Side-chain choices for a minibinder against a Cyanobium acyl carrier protein

This site on an acyl carrier protein from an unclassified Cyanobium mixes exposed hydrophobic side chains with acidic ones. Covering the first kind is generally favorable, but stripping water from the second costs energy, and a binder has to manage both at once. The binder here is a helical minibinder of 68 residues. All structures and binding outcomes below are computed rather than measured.

Target sequence: MSSTVKKIDQALLREMSDEEIVEEIVIILRRVVPHDIDDIQLDSSLVGDIGIDSLGTYELVMDAEDRFGIEIKDDQLLELSTVRDIVDFVKEQVE

Starting binder: SEEDKETAAAISIILRADRAQLYRMVTRGRYLRERYGPGDPETMRVKRETEELTAIIYALTLAMAPLQ

Predicted complex (target, then binder):
């Protein structure tokens, strides 16, 4: 059975840098996207640069919700275009 | 409008149920891929059905946006 994504300790998450949050997002993206991804940056477009498809987008959302202990509503998902958008969303939710 | 709000509420109920089913199908697809591989007929079937459900969820999300 596939492993359940373990939620990050919330006190630790509040102390994490943008780069550390990006590292967590990269782990999720490498699981979701079927090809090798080089050089993921904050400005990387999920669709245009990384090449995530619609199923992968929902897998990313599910894994991010589980990992970060957040909820991403369907209309909020439509606003997430780049890695930075995810990082900013996560930081807003844990304040 | 009041009719738009009622329609959005109905779509929201459908979306919650579809998201729950999507979670189960993604989990099932990951299990099949790990256990039997990505080329196994059942793995491929579940992946295809999961993709169909994501298309439905996306379409409903887009349909709901202007009603809110």
């Amino acid at each position: 059975m596939s492993s359940t994504v373990k939620k990050i300790d919330q006190a630790l998450l509040r102390e994490m840098s943008d780069e550390e949050i990006v590292e967590e997002i990269v782990i999720i993206l490498r699981r979701v996207v079927p090809h090798d991804i080089d050089d993921i940056q904050l400005d990387s477009s999920l669709v245009g640069d990384i090449g995530i498809d619609s199923l992968g987008t929902y897998e990313l959302v599910m894994d991010a919700e589980d990992r970060f202990g957040i909820e991403i509503k369907d209309d909020q998902l439509l606003e997430l275009s780049t890695v930075r958008d995810i990082v900013d969303f996560v930081k807003e939710q844990v304040e | 409008s009041e009719e738009d709000k009622e329609t959005a509420a109905a779509i929201s109920i459908i979306l919650r149920a579809d998201r729950a089913q999507l979670y189960r199908m993604v989990t099932r697809g990951r299990y099949l891929r790990e256990r039997y591989g990505p080329g196994d007929p059942e793995t491929m079937r579940v992946k295809r059905e999961t993709e169909e459900l994501t298309a439905i969820i996306y379409a409903l999300t887009l349909a709901m946006a202007p009603l809110q």

Each variant is made from, and compared with, the working design, meaning the best one so far.

1. Arg30→His and Thr50→Leu come together. Binder Arg30, on helix 1, forms salt bridges with target Glu59 and Asp63, close to the like charge of target Arg31. Binder Thr50, on helix 2, touches target Leu55. This variant is predicted to be a far weaker binder than the starting design. It has no reliable bound model. Lost charge pairing is a plausible cause, but the substitutions are not separated.

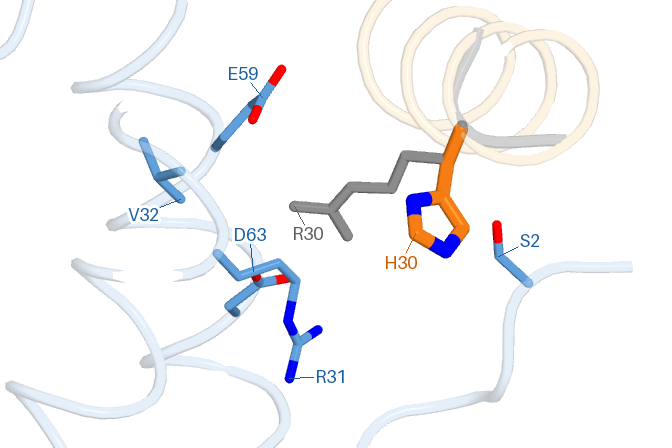
Arg30→His overlaid on the earlier pose near target Arg31, Glu59 and Asp63, with the old side chain gray, the new one orange and target residues blue. The close-ups each come from a single predicted structure, whose polar contacts are dashed; the text follows the consensus of the predictions, so the two can differ.

2. Thr54→Ile changes a helix 2 residue lying against target Leu55 and Tyr58. Predicted affinity rises sharply, and this becomes the working design. Isoleucine keeps those contacts and adds target Ser54. Trading a hydroxyl for more hydrocarbon probably suits this largely nonpolar patch.

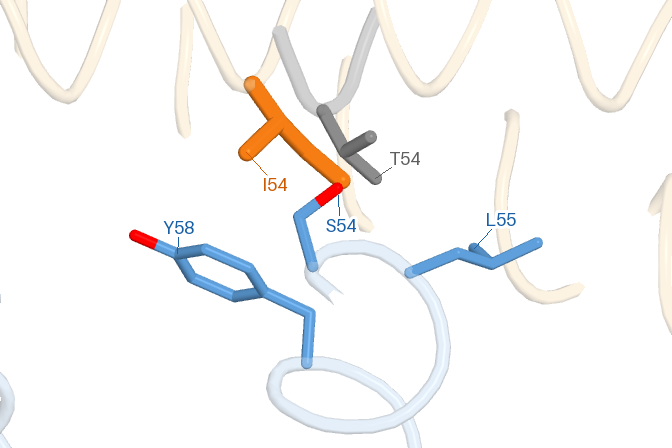
Thr54→Ile beside target Ser54, Leu55 and Tyr58.

3. Arg30→Asn replaces the binder's partner for target Glu59 and Asp63 with a short amide. Against the working design, the prediction is much weaker binding. No dependable pose emerges, but asparagine presumably lacks both the reach and the charge to engage those carboxylates.

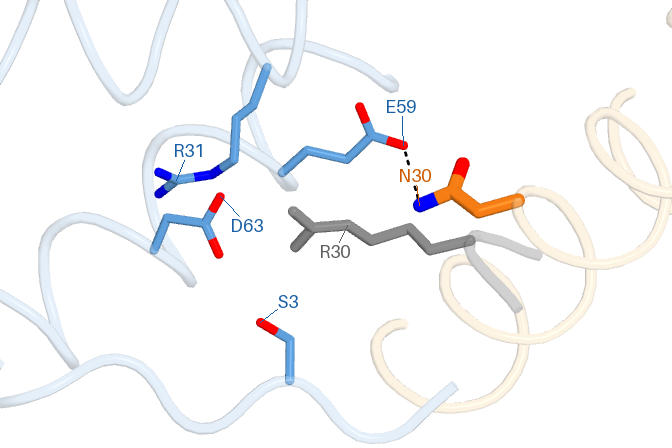
Arg30→Asn near target Arg31, Glu59 and Asp63.

4. Lys47→Phe alters a helix 2 lysine that pairs with target Asp53 and leans on target Leu55. Modelled binding stays about where it was, so lysine remains. The ring keeps the Leu55 contact but gives up the salt bridge, suggesting that this charge pair is dispensable or compensated.

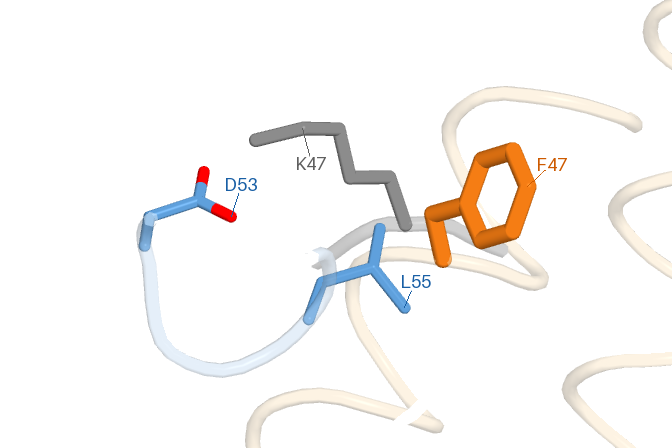
Lys47→Phe with target Asp53 and Leu55.

5. Glu34→Asp is paired with Ile54→Gln. Binder Glu34, on helix 1, has no consistent target contact, while Ile54 sits against target Ser54, Leu55 and Tyr58. The expected effect is that binding gets far weaker. The complex cannot be modelled with confidence. A polar amide on the hydrophobic patch is the likelier culprit, though neither substitution is tested alone.

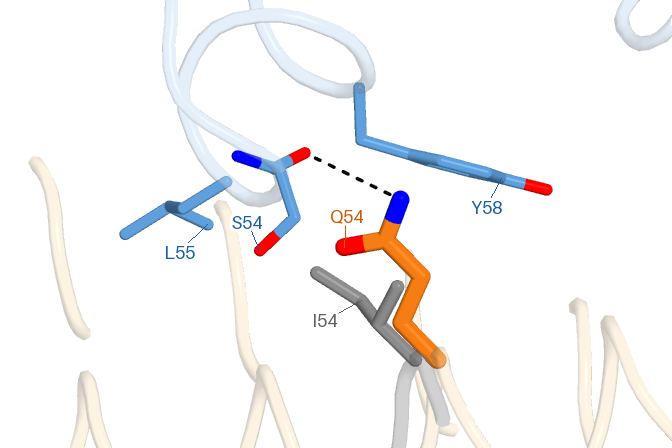
Ile54→Gln beside target Ser54, Leu55 and Tyr58.

6. Leu15→Met changes a helix 1 residue that only grazes target Asp74. It leaves predicted binding essentially as is and is not kept. Methionine rests against Asp74 while binder Arg19 loses its packing there, so one contact may simply replace another.

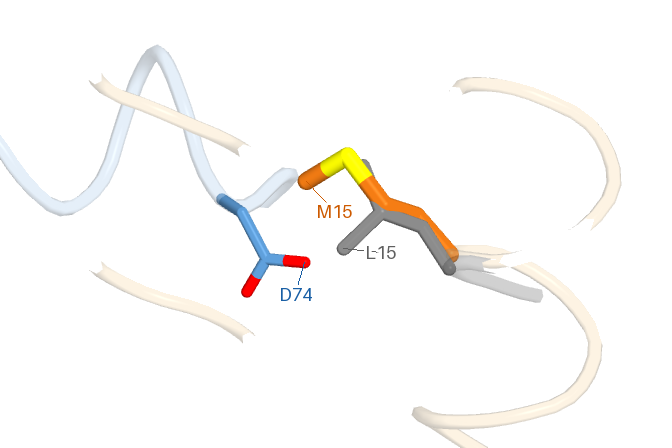
Leu15→Met next to target Asp74.

7. Ala9→Glu adds a charge early in helix 1, where alanine has no regular partner on the target. The variant is computed to bind about as well as the working design, which keeps alanine. Glutamate finds no partner either, probably because it lies outside the interface.

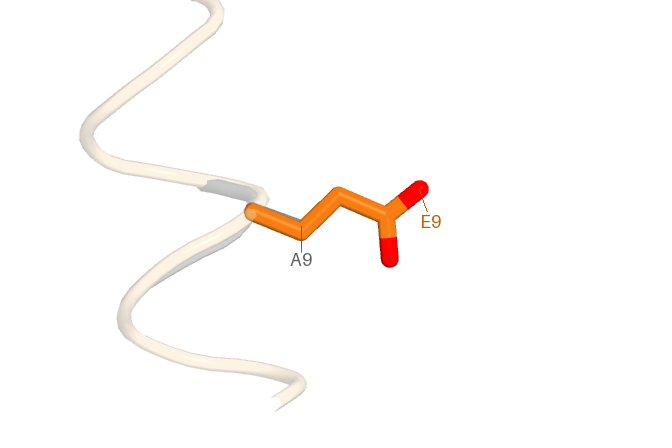
Ala9→Glu, with no target residue close enough to draw.

8. Arg19→Leu replaces a helix 1 arginine that forms salt bridges with target Glu65 and Asp74, lies against target Tyr58 and hydrogen-bonds to the backbone of target Ile72. Predicted affinity falls steeply. There is no trustworthy pose to inspect, but leucine's side chain can make none of those polar interactions, which likely explains the loss.

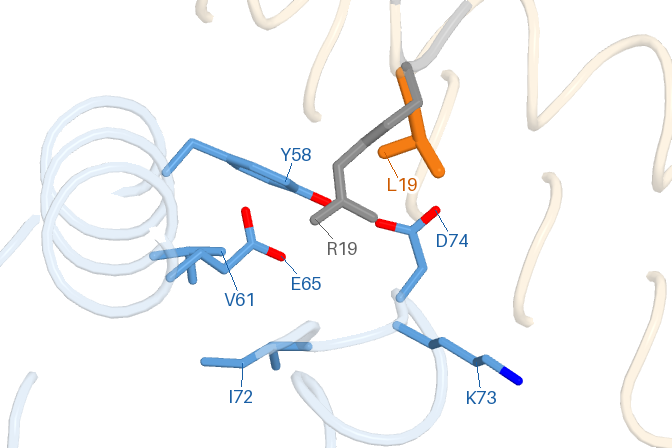
Arg19→Leu overlaid on the earlier pose, near target Tyr58, Glu65, Ile72 and Asp74.

9. Arg19→Trp puts a large aromatic group where arginine meets target Tyr58, Glu65, Ile72 and Asp74. Compared with the working design, modelled binding is far weaker. Again the pose is uncertain. Bulk and an indole hydrogen-bond donor apparently cannot stand in for a positive charge between the acids.

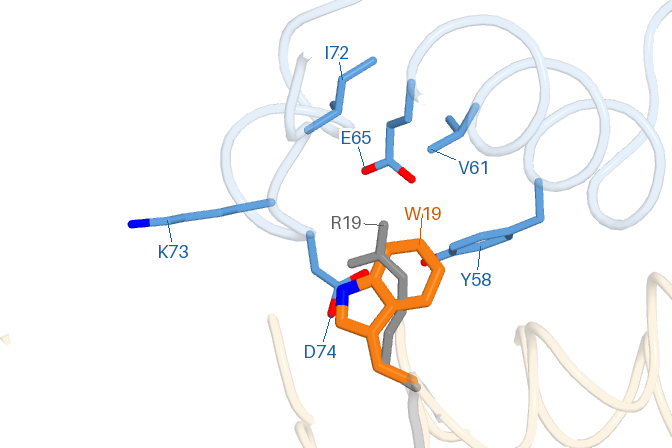
Arg19→Trp overlaid on the earlier pose, near target Tyr58, Glu65, Ile72 and Asp74.

10. Leu22→Met changes a helix 1 residue resting on target Tyr58. Predicted binding goes down, and leucine stays. Methionine still touches that ring, but the surrounding contacts shift and binder Arg19 loses its packing against it. The branched, less flexible leucine may hold this region in better order.

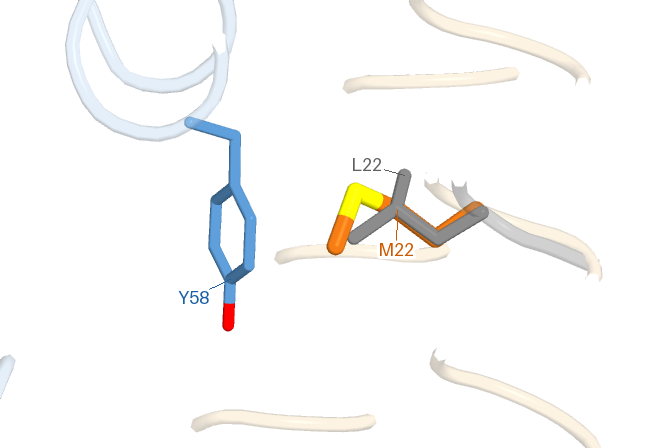
Leu22→Met against target Tyr58.

11. Tyr23→Arg comes with Tyr58→Ile. Binder Tyr23, on helix 1, touches target Met62 and hydrogen-bonds to target Glu65. The binder's own Tyr58, on helix 2, touches target Leu78. Binding is expected to get neither stronger nor weaker, and the pair is not adopted. Arg23 keeps the Met62 contact and forms salt bridges with target Glu65 and Asp66, while Ile58 only brushes target Tyr58. Binder Arg30 loses its bridge to target Glu59, so gains and losses may cancel.

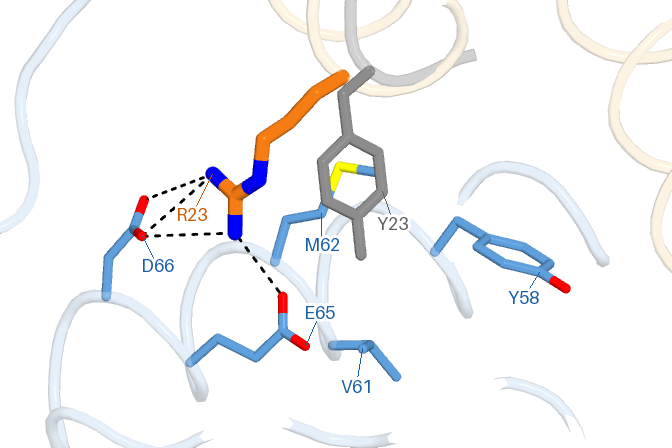
Tyr23→Arg with target Met62, Glu65 and Asp66.

12. Arg30→Tyr is combined with Ile57→His. Binder Arg30 pairs with target Glu59 and Asp63, and binder Ile57, on helix 2, contacts target Asp74. Together they greatly weaken predicted binding, and no convincing pose results. Losing arginine fits the earlier results at position 30, although histidine may contribute.

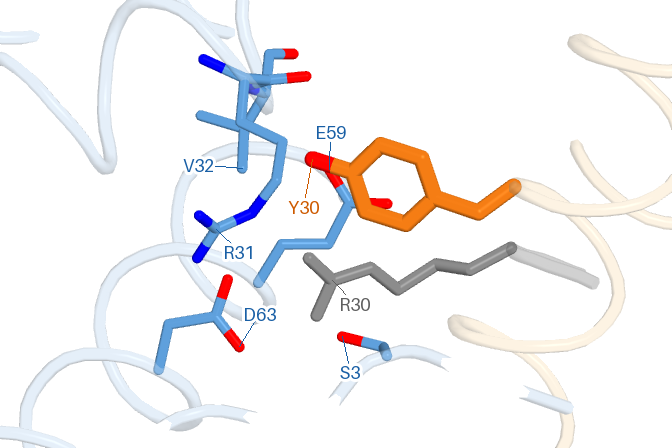
Arg30→Tyr near target Arg31, Glu59 and Asp63.

13. Arg30→Lys offers a different cation to arginine's partners, target Glu59 and Asp63. This variant is predicted to be a much weaker binder than the working design. Lysine bridges to Asp63 but merely touches Glu59. Charge alone seems insufficient, and arginine's longer reach and broad guanidinium group probably let it span both acids.

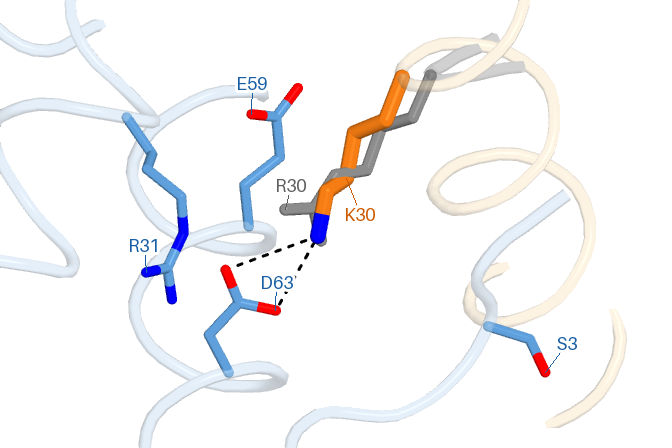
Arg30→Lys with target Arg31, Glu59 and Asp63.

14. Thr61→Phe enlarges a helix 2 residue nestled against target Asp74, Asp75 and Leu78. Computed affinity drops a long way. Phenylalanine has the same neighbors, so the local contacts do not explain the result. A bulky ring may sit poorly beside the acids or shift the binder, whose Arg30 loses its bridge to target Glu59.

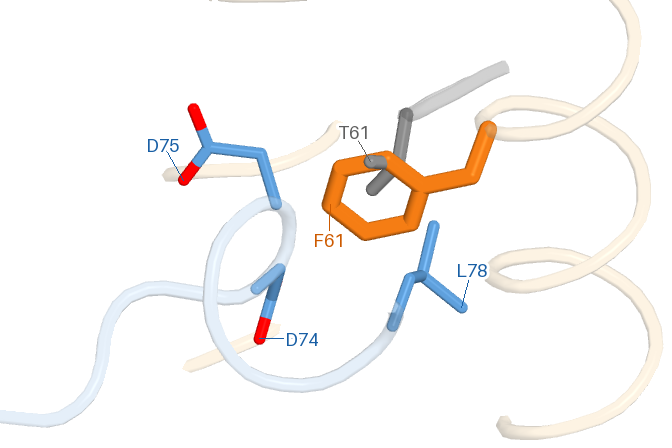
Thr61→Phe beside target Asp74, Asp75 and Leu78.

15. Arg30→Gln puts a fairly long, neutral side chain where arginine pairs with target Glu59 and Asp63. Relative to the working design, predicted binding is far weaker. Glutamine touches Glu59 but forms no salt bridge, which suggests that polarity without charge is inadequate here.

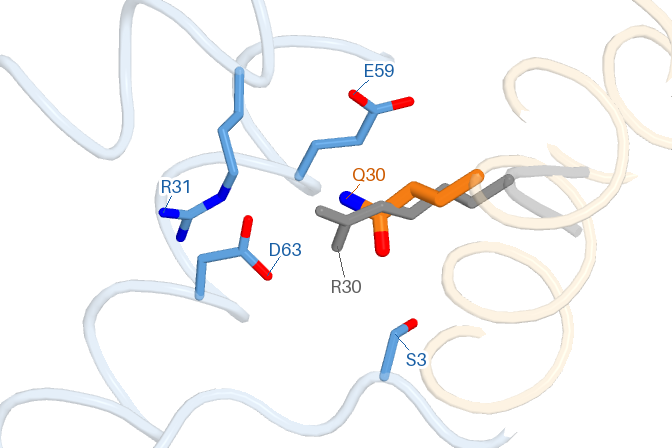
Arg30→Gln near target Arg31, Glu59 and Asp63.

16. Tyr23→Arg now accompanies Thr27→Tyr on helix 1. Binder Tyr23 contacts target Met62 and Glu65, while Thr27 scarcely reaches Met62. Modelled binding stays roughly put, and neither is kept. Arg23 again pairs with target Glu65 and Asp66, and Tyr27 hydrogen-bonds to Asp66. Binder Arg19, Arg30 and Thr61 each lose some packing, perhaps offsetting the new interactions.

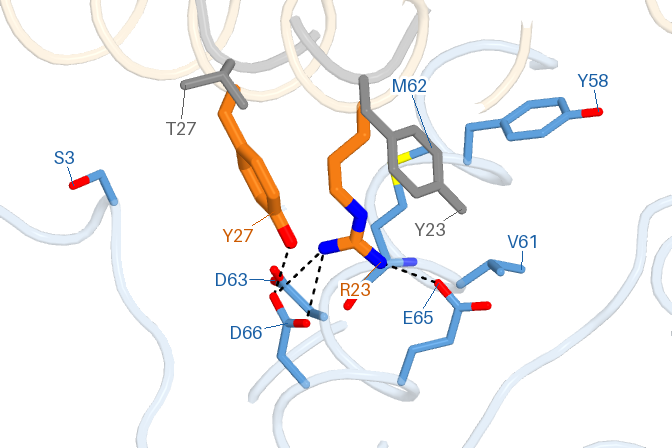
Tyr23→Arg and Thr27→Tyr with target Met62, Glu65 and Asp66.

17. Tyr58→Ile is made alone, removing the binder ring that touches target Leu78. The expected effect is stronger binding, and this becomes the working design. Ile58 makes no lasting target contact, so the contacts do not account for the gain. The result does suggest that Tyr23→Arg cancels this benefit in variant 11.

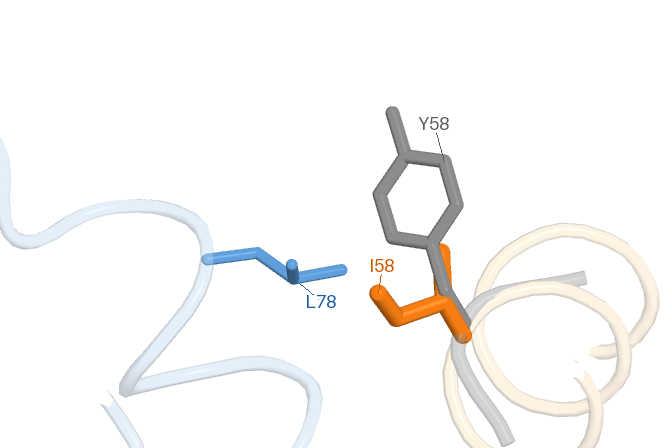
Binder Tyr58→Ile near target Leu78.

18. Val26→Ile and Gly29→Leu both lie on helix 1. Binder Val26 touches target Glu59 and Met62, while Gly29 has no stable contact. The pair greatly strengthens predicted binding and is carried forward. Ile26 keeps valine's partners and adds target Leu55 and Tyr58, and Leu29 also reaches Leu55. Fuller burial of this patch is the likely reason, and replacing glycine may steady the helix, but the credit cannot be divided.

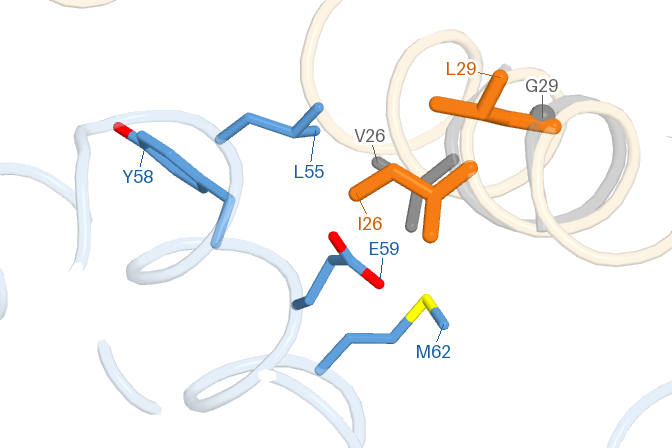
Val26→Ile and Gly29→Leu with target Leu55, Tyr58, Glu59 and Met62.

The best design overall is variant 18, which carries Val26→Ile, Gly29→Leu, Thr54→Ile and Tyr58→Ile. It is predicted to bind far better than the starting design, with a confidently modelled interface.

Final binder: SEEDKETAAAISIILRADRAQLYRMITRLRYLRERYGPGDPETMRVKRETEELIAIIIALTLAMAPLQ

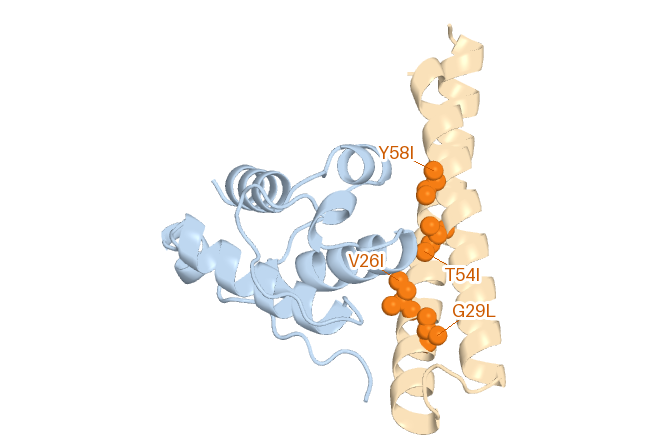
The final complex, with the target pale blue, the binder pale orange and the side chains that differ from the start as orange spheres.

For this target, the predictions favor a hydrophobic center flanked by arginines. Binder Arg19 pairs with target Glu65 and Asp74, and binder Arg30 with target Glu59 and Asp63. No replacement tried at either position holds up, including lysine at 30. Between them, target Leu55, Tyr58 and Met62 are best covered by branched aliphatic side chains: binder Ile54, Leu22, and the combination of Ile26 and Leu29. Toward the edge, the models prefer isoleucine to tyrosine at binder position 58, and a small threonine to phenylalanine at 61. They argue against giving up either arginine, placing a polar side chain at 54 or swapping Leu22 for methionine, and variants with extra salt bridges from position 23 show no net predicted gain.